# Nanobody variants against a Mesorhizobium DUF982 protein

The starting design was a 124-residue nanobody, modeled against a helical face and an adjoining acidic loop of a DUF982 domain-containing protein from Mesorhizobium. All structures and all effects of sequence changes were inferred from computer predictions, not measured. Numbering runs sequentially along each chain and follows no antibody scheme.

Target sequence: MNSQNFRVPLVIYDRRTGFSLISSVSQAADFLFAYWEEYDSPEWSEALDCCSSVKRGAASPEQVSSAFVTAVQGAGMRIDPTLRLY

Starting binder: EVQLVESGGGVVQPGGSLRLSCAASGFTFSRKIMWWYRQAAGIERELIASIYNEEFIEYADSVKGRFTISRDNSENTMYLQMNSLRAEDTGLYYCVKRVGRIGRKGGPDGSNHWGQGTLVTVSS

Co-folded model of the target and the binder:
Amino acid sequence: MNSQNFRVPLVIYDRRTGFSLISSVSQAADFLFAYWEEYDSPEWSEALDCCSSVKRGAASPEQVSSAFVTAVQGAGMRIDPTLRLY
Amino acid sequence: EVQLVESGGGVVQPGGSLRLSCAASGFTFSRKIMWWYRQAAGIERELIASIYNEEFIEYADSVKGRFTISRDNSENTMYLQMNSLRAEDTGLYYCVKRVGRIGRKGGPDGSNHWGQGTLVTVSS
């Protein structure tokens, strides 16, 4: 499976899942789809829709990264800024 | 009020096919992941398929290649096409609207909603 990488990988922390490294559209989609059962928010559905748009060529991986950040922060997860320093 | 109504179950011989439907109302159907579960007597409920759209579909290994989940958002309906049915597919089949962590804190729509189920019996 070809996946489109983010320019800057994301490290997500959640108390239930621990740390997760999300560095591509496909990893973001897998994360959103795997944990949807605990989230019923427009931000999660918008992030998944954005992932679909990249697969159709209608959005960029950076647009997915932004939508994903909004969804996970809205769910109370934290993004570890340490990776951004590199 | 969230309502989920399954239909299409019945008795079928091994190797046969059935198509289940789930009619949904009371929520924005197109923006939710929908789920099919089944339960055989004396066993815990088993997740068998989930769908958000044509690009986000998952199946349990036990049904992959034999079952196809689909949805029609204009009709607020989810489907499960079941082919090559086996005796072990016998059980009560449920469609489910699941909820996220934010929904749990944001209001009553945050709880899981189950249909009544439709019975599938595969017997010779």

In the binder's CDR1, R31 hydrogen-bonded to target P42 and S45, K32 formed a salt bridge with target D40, and I33 lay against target F33 and W36. CDR2 set Y52 and F56 on a hydrophobic patch around target F33 and L48, with N53 and E55 hydrogen-bonded to target S52. CDR3 met target E37 and E38 through R98, G100 and R101. This design was the first incumbent, the best so far, from which each round's variant was made and against which it was judged.

## CDR1 and CDR2 on the helical face

Round 1 tested R31L+Y52H, which was predicted to be strongly detrimental to binding. Binder R31 had hydrogen-bonded to target S45 and the backbone of P42, while Y52 had rested on target F33, L48 and D49, with a hydrogen bond to D49. The variant could not be placed reliably, so its contacts were unknown and the loss could not be divided between the changes.

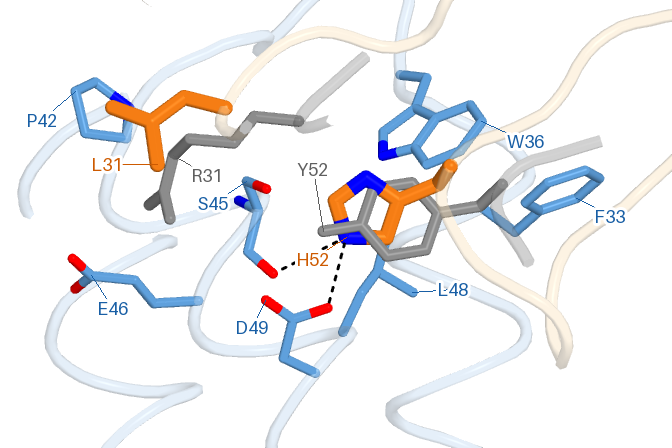
Binder changes R31L+Y52H near target F33, P42, S45, L48 and D49, with old side chains in gray, new ones in orange and target residues in blue. Dashes in these pictures mark polar contacts in a single prediction; a bond that most other predictions lack is treated as absent in the text.

In round 2, the computed effect of Y52M on binding was strongly negative, and no trustworthy pose emerged. Methionine is hydrophobic but has neither the flat ring that lay on target F33 and L48 nor a hydroxyl to offer target D49. As the change came alone, it suggested that a greasy side chain was not enough here.

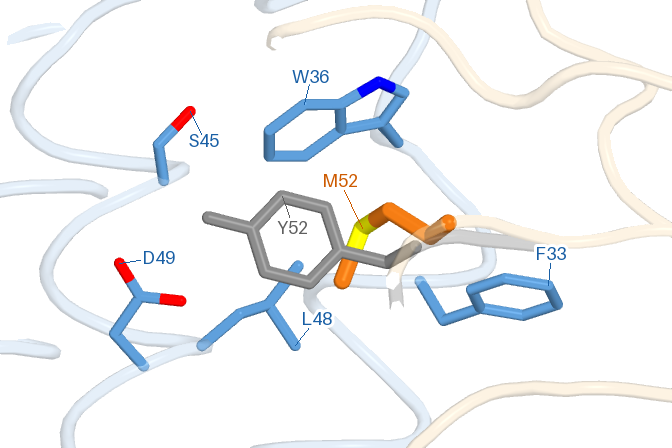
Binder Y52M with target F33, W36, S45, L48 and D49.

Round 3 scored F56D. Predicted verdict: a large loss. Binder F56 had covered target A29, F33 and L48, and the variant found no dependable position on the target. Burying a carboxylate on this nonpolar patch would strip it of water while giving up the ring's packing, a likely reason for the result.

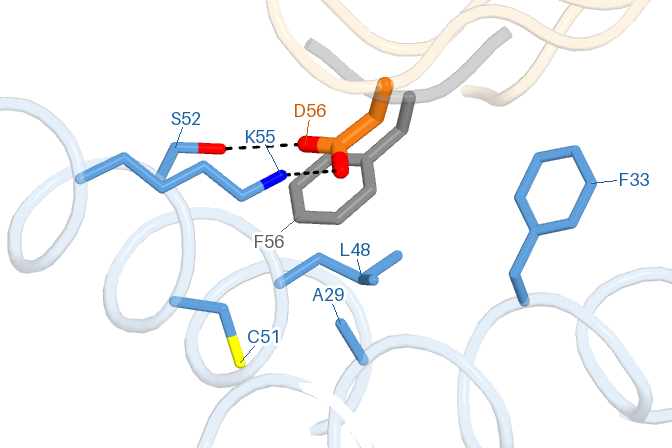
Binder F56D with target A29, F33, L48 and C51.

Introducing R31A+F56V in round 4 gave much looser predicted binding, and the pose was again uncertain. Alanine cannot make arginine's side-chain hydrogen bonds near target S45, and valine was probably too short to span target A29, F33 and L48. Either change could have been responsible.

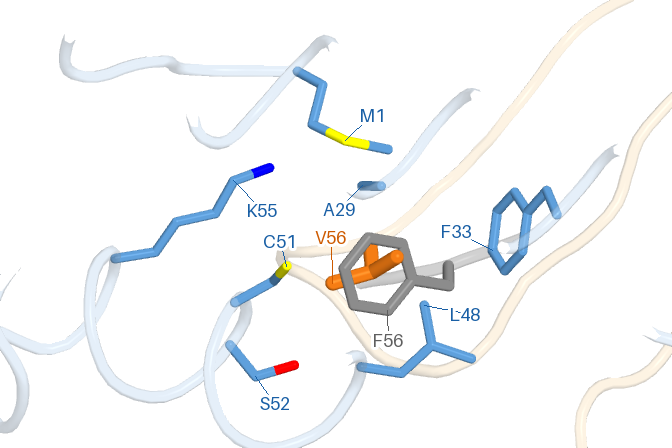
Binder F56V with target A29, F33, L48 and C51.

## The acidic loop and the polar rim

When R31S+V99P was modeled in round 5, the complex was greatly destabilized, leaving no reliable contacts to inspect. Serine probably lacked the reach of binder R31 toward target P42 and S45. Binder V99 had only grazed target E37 and E38, but proline restricts the backbone and might have reshaped CDR3.

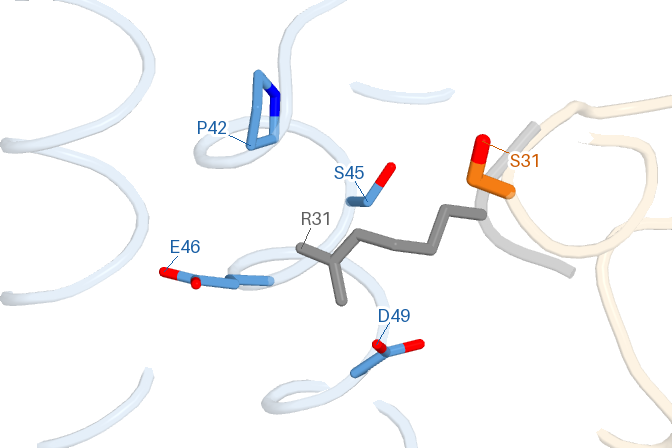
Binder R31S with target P42, S45, E46 and D49.

Round 6 tested G100R+R101L, which was neutral for predicted binding. The pose shifted, and binder R100 formed a salt bridge with target E37 in place of the glycine's backbone hydrogen bond to E38. Binder L101 only brushed target E37, giving up the arginine's salt bridges to target D14 and E38 but also its closeness to the like-charged target R16. Gains and losses may have canceled. The starting design remained the incumbent.

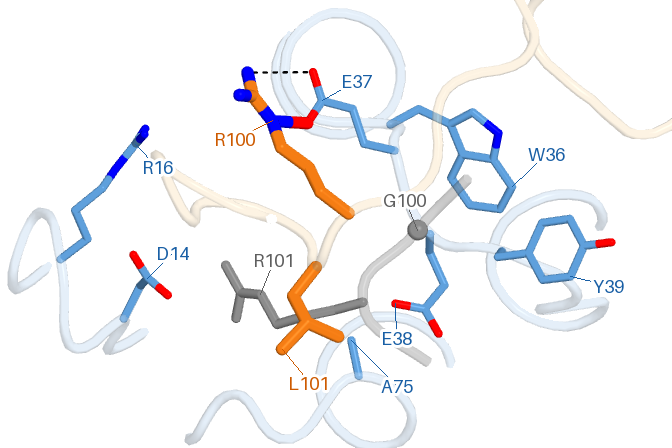
Binder G100R+R101L with target D14, R16, E37 and E38.

In round 7, the modeled effect of Y52F+R101K on binding was negative, although both changes were conservative. Phenylalanine kept the ring but had no hydroxyl for target D49. Lysine kept the charge but lacked the broad guanidinium group that had engaged target D14 and E38. With no credible pose, neither explanation could be checked.

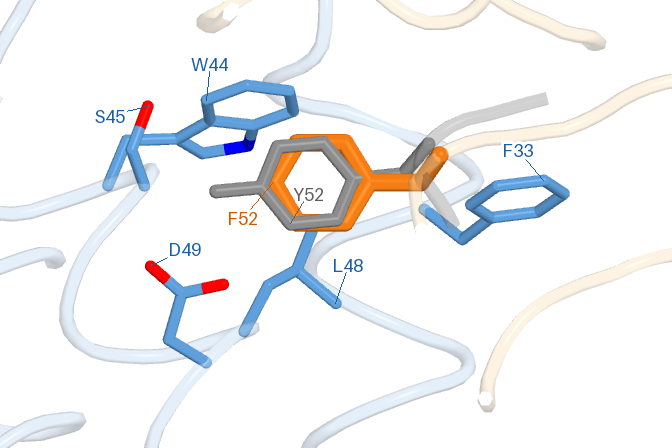
Binder Y52F with target F33, W44, S45, L48 and D49.

Round 8 scored R31E+E55T. Predicted verdict: a loss. Binder T55 preserved the glutamate's hydrogen bond to target S52 and its packing against S52 and K55. Binder E31, however, lost the hydrogen bonds to target P42 and S45 and only skimmed W36 and S45. That made R31E the likelier cause, especially as it put a negative charge near target E46 and D49, though it was not tested alone.

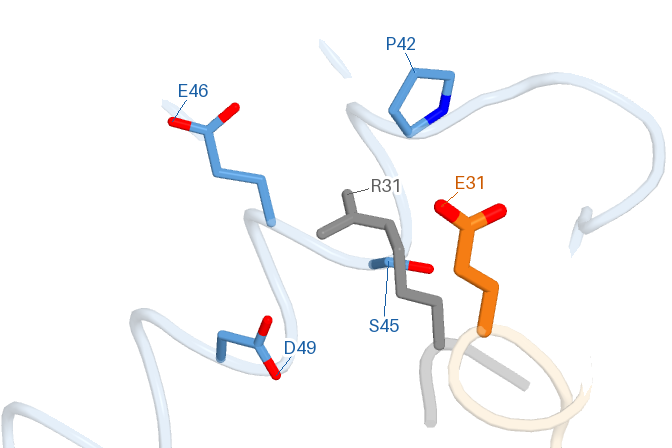
Binder R31E with target P42, S45, E46 and D49.

## Around target F33

Introducing S50R+R98A in round 9 gave tighter predicted binding. Binder S50 had scarcely reached target F33, whereas R50 lay against it and hydrogen-bonded to its backbone. Binder R98 had leaned on target E37, and A98 made only faint contact with target W36 and E38 in a shifted pose. The longer side chain may have filled a gap, or the shorter one may have let CDR3 settle differently. Both changes were carried into the new incumbent.

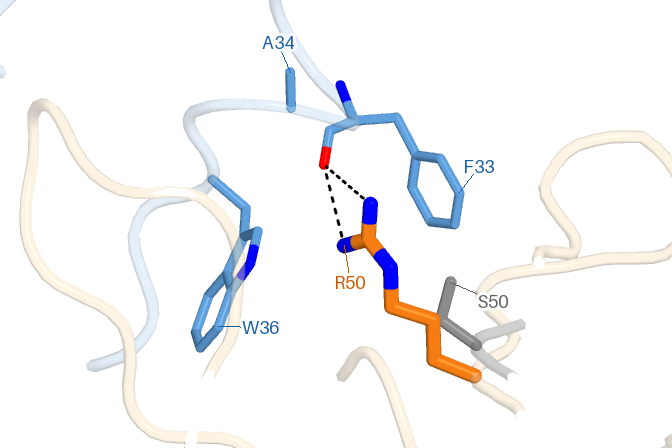
Binder S50R with target F33, A34 and W36.

When E58I was modeled in round 10, the complex was destabilized. Binder I58 pressed on target F33, which E58 had hardly contacted in the incumbent, but the pose moved. Binder R50 lost its hydrogen bond to the F33 backbone, Y52 left target S45, and V99 left target E38. New contacts from binder R31 to target P42 and D49, and from binder W35 to target E37, apparently did not compensate.

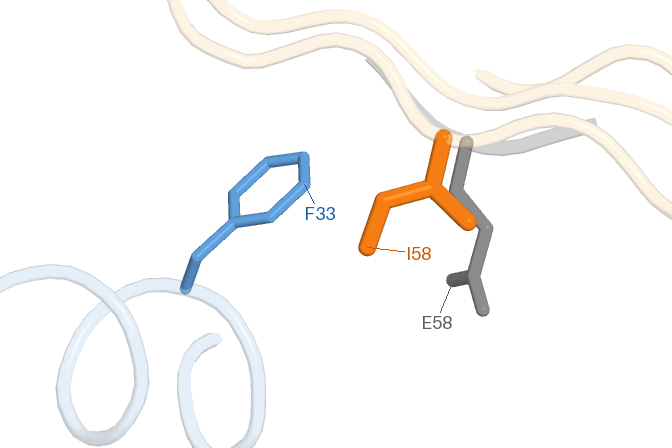
Binder E58I beside target F33.

Round 11 tested Y52N+G103Y, which was computed to be strongly detrimental to binding. In the incumbent, binder Y52 had contacted target F33, S45, L48 and D49, hydrogen-bonding to D49 and the S45 backbone. Asparagine can form hydrogen bonds but was probably too small to cover that surface. Binder G103 had lightly touched target R16, T17 and Y35, and a bulky replacement might have crowded or stiffened CDR3. The pose was too uncertain to tell.

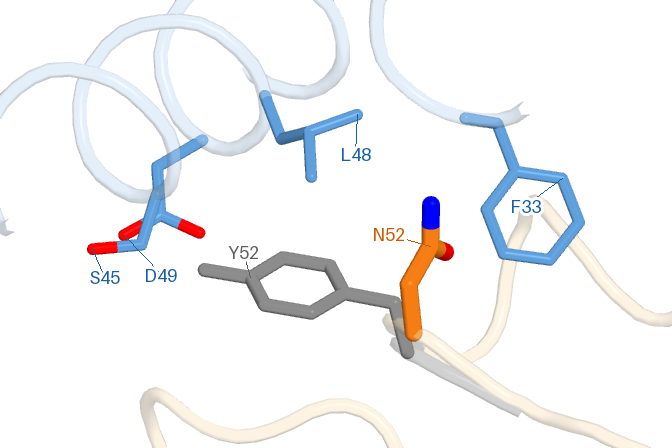
Binder Y52N, laid onto the earlier design's pose, with target F33, S45, L48 and D49.

## CDR3 against target E37 to D40

In round 12, the predicted effect of G100R on binding was positive. Where glycine had made little contact, binder R100 lay along target E38 and formed a salt bridge with it. As the pose adjusted, binder R31 gained a salt bridge to target D49 and I33 moved from target W36 to Y39 and W44, while Y52 and V99 lost packing on target S45 and E38, respectively. A long cationic side chain plausibly suited the acidic loop. The same change had been part of neutral round 6, but there it came with R101L and without S50R+R98A, so context seemed to matter. G100R joined the incumbent.

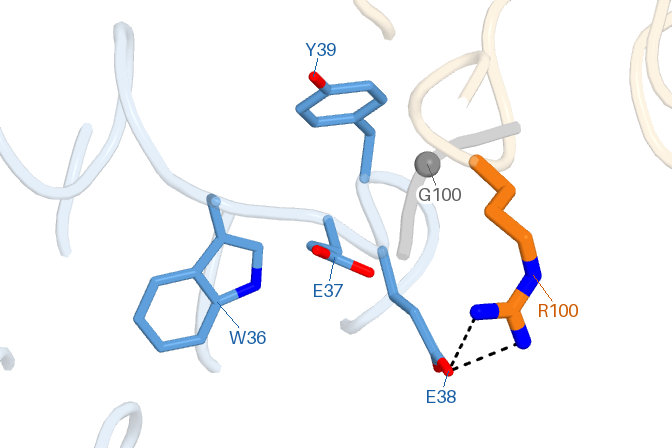
Binder G100R with target W36, E37, E38 and Y39.

Round 13 scored A98D+R100K. Predicted verdict: a loss. Binder A98 had come to rest on target Y39, whereas D98 sat near the like charge of target D40. Binder K100 dropped the salt bridge to target E38 and only grazed E37. The pose partly reverted, with binder I33 returning to target W36 and R31 trading target D49 for the P42 backbone. Repulsion and the missing salt bridge could both have contributed.

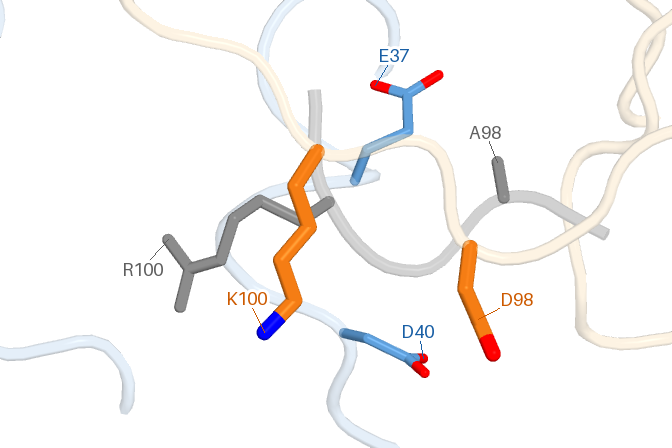
Binder A98D+R100K with target E37 and D40, the old binder laid onto the new pose.

## The hydrophobic center and its edges

Introducing F56I+K97Y in round 14 gave much looser predicted binding. Binder I56 still met target F33 and L48 but no longer reached A29, and Y97 could not keep the lysine's salt bridge to target D40. In the altered pose, binder I33 slid from target Y39 and W44 to W36, and binder W35 also left Y39. A hydrophobic contact and a charged one were weakened together, so their shares remained unclear.

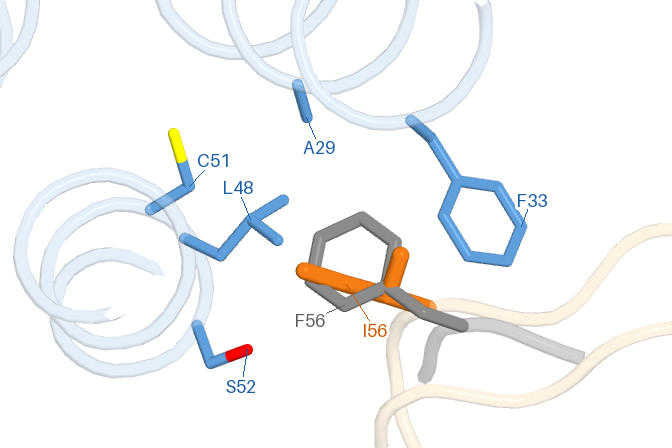
Binder F56I with target A29, F33, L48 and C51.

When R31N+Y52S was modeled in round 15, the complex was greatly destabilized. Binder R31 had by then formed salt bridges with target E46 and D49, and Y52 had packed against target W44, L48 and D49 while keeping its hydrogen bonds. No convincing pose was found for the variant. Both replacements were polar, but they presumably could not stand in for the charge and the ring.

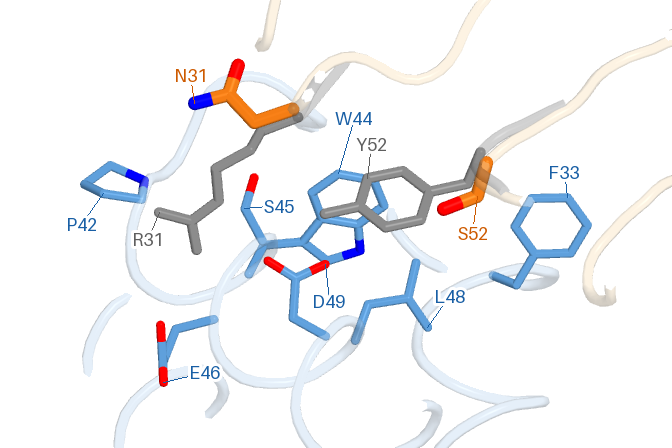
Binder R31N+Y52S, laid onto the earlier design's pose, with target W44, S45, E46, L48 and D49.

Round 16 tested I33L+E55H, which was predicted to be strongly beneficial to binding. Binder L33 met target F33, Y39 and W44, as isoleucine had. Binder H55 stayed against target S52 and K55 but lost the hydrogen bond to S52. The added packing appeared elsewhere: binder Y52 on target S45, F56 on target C51 and V99 on target D40. Leucine's different branching might have let the surfaces close, and removing a glutamate might have helped against an acidic face, but the contacts did not fully explain so large a gain. The pair entered the incumbent together.

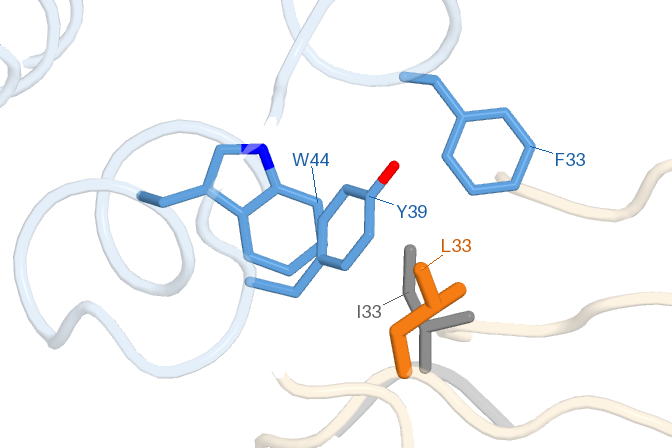
Binder I33L with target F33, Y39 and W44.

In round 17, the computed effect of Y52H+V99K on binding was strongly negative. Binder H52 kept a hydrogen bond to target D49, but lost the one to the S45 backbone and touched W36 instead of W44. Binder K99 lost the valine's backbone hydrogen bond to target Y39 and its packing on D40, and R31 lost its salt bridge to target D49. The added lysine formed no salt bridge despite the nearby acids. The incumbent stood.

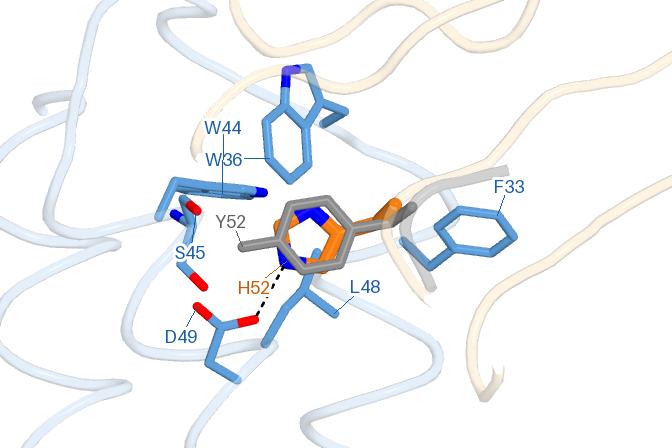
Binder Y52H with target W36, W44, S45, L48 and D49.

## The interface as a whole

The best design was that of round 16. It carried I33L+S50R+E55H+R98A+G100R and ranked far above the start, with a confidently predicted interface.

Final binder: EVQLVESGGGVVQPGGSLRLSCAASGFTFSRKLMWWYRQAAGIERELIARIYNEHFIEYADSVKGRFTISRDNSENTMYLQMNSLRAEDTGLYYCVKAVRRIGRKGGPDGSNHWGQGTLVTVSS

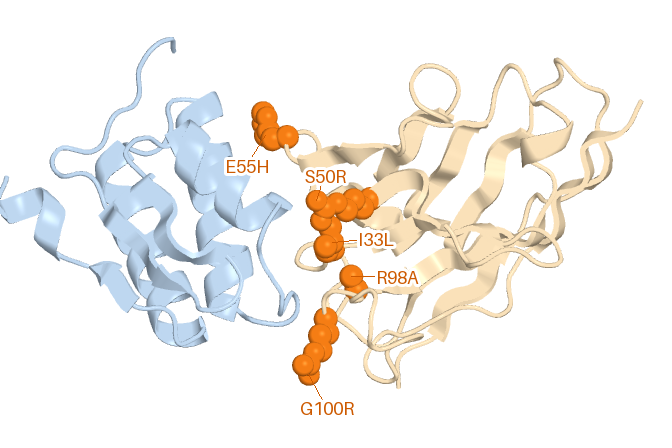
The whole final complex, with the target in pale blue, the binder in pale orange and side chains that differ from the start as orange spheres.

The predictions favored a binder with an aromatic center. At binder position 52 they preferred tyrosine, which combined packing on target W44 and L48 with hydrogen bonds to S45 and D49. At position 56 they preferred phenylalanine, broad enough to span target A29, F33, L48 and C51. Every variant that replaced either ranked lower, although only Y52M and F56D were tested alone. Nearby, the best design set L33 among the target's aromatic rings, R50 along target F33, H55 against target S52 and K55, and a small alanine at 98. Support for these came only in pairs, L33 with H55 and R50 with A98.

Around that center, the predictions favored positive side chains that reached specific acids: binder R31 for target E46 and D49, K32 and K97 for target D40, and R100 for target E38. Binder V99 and R101 held the same acidic loop through backbone hydrogen bonds. On this computed evidence, the things to avoid were smaller side chains at binder positions 52 and 56, acids at 31, 56 or 98, isoleucine at 58, and changes that disturbed the backbone pairing between CDR3 and the target loop.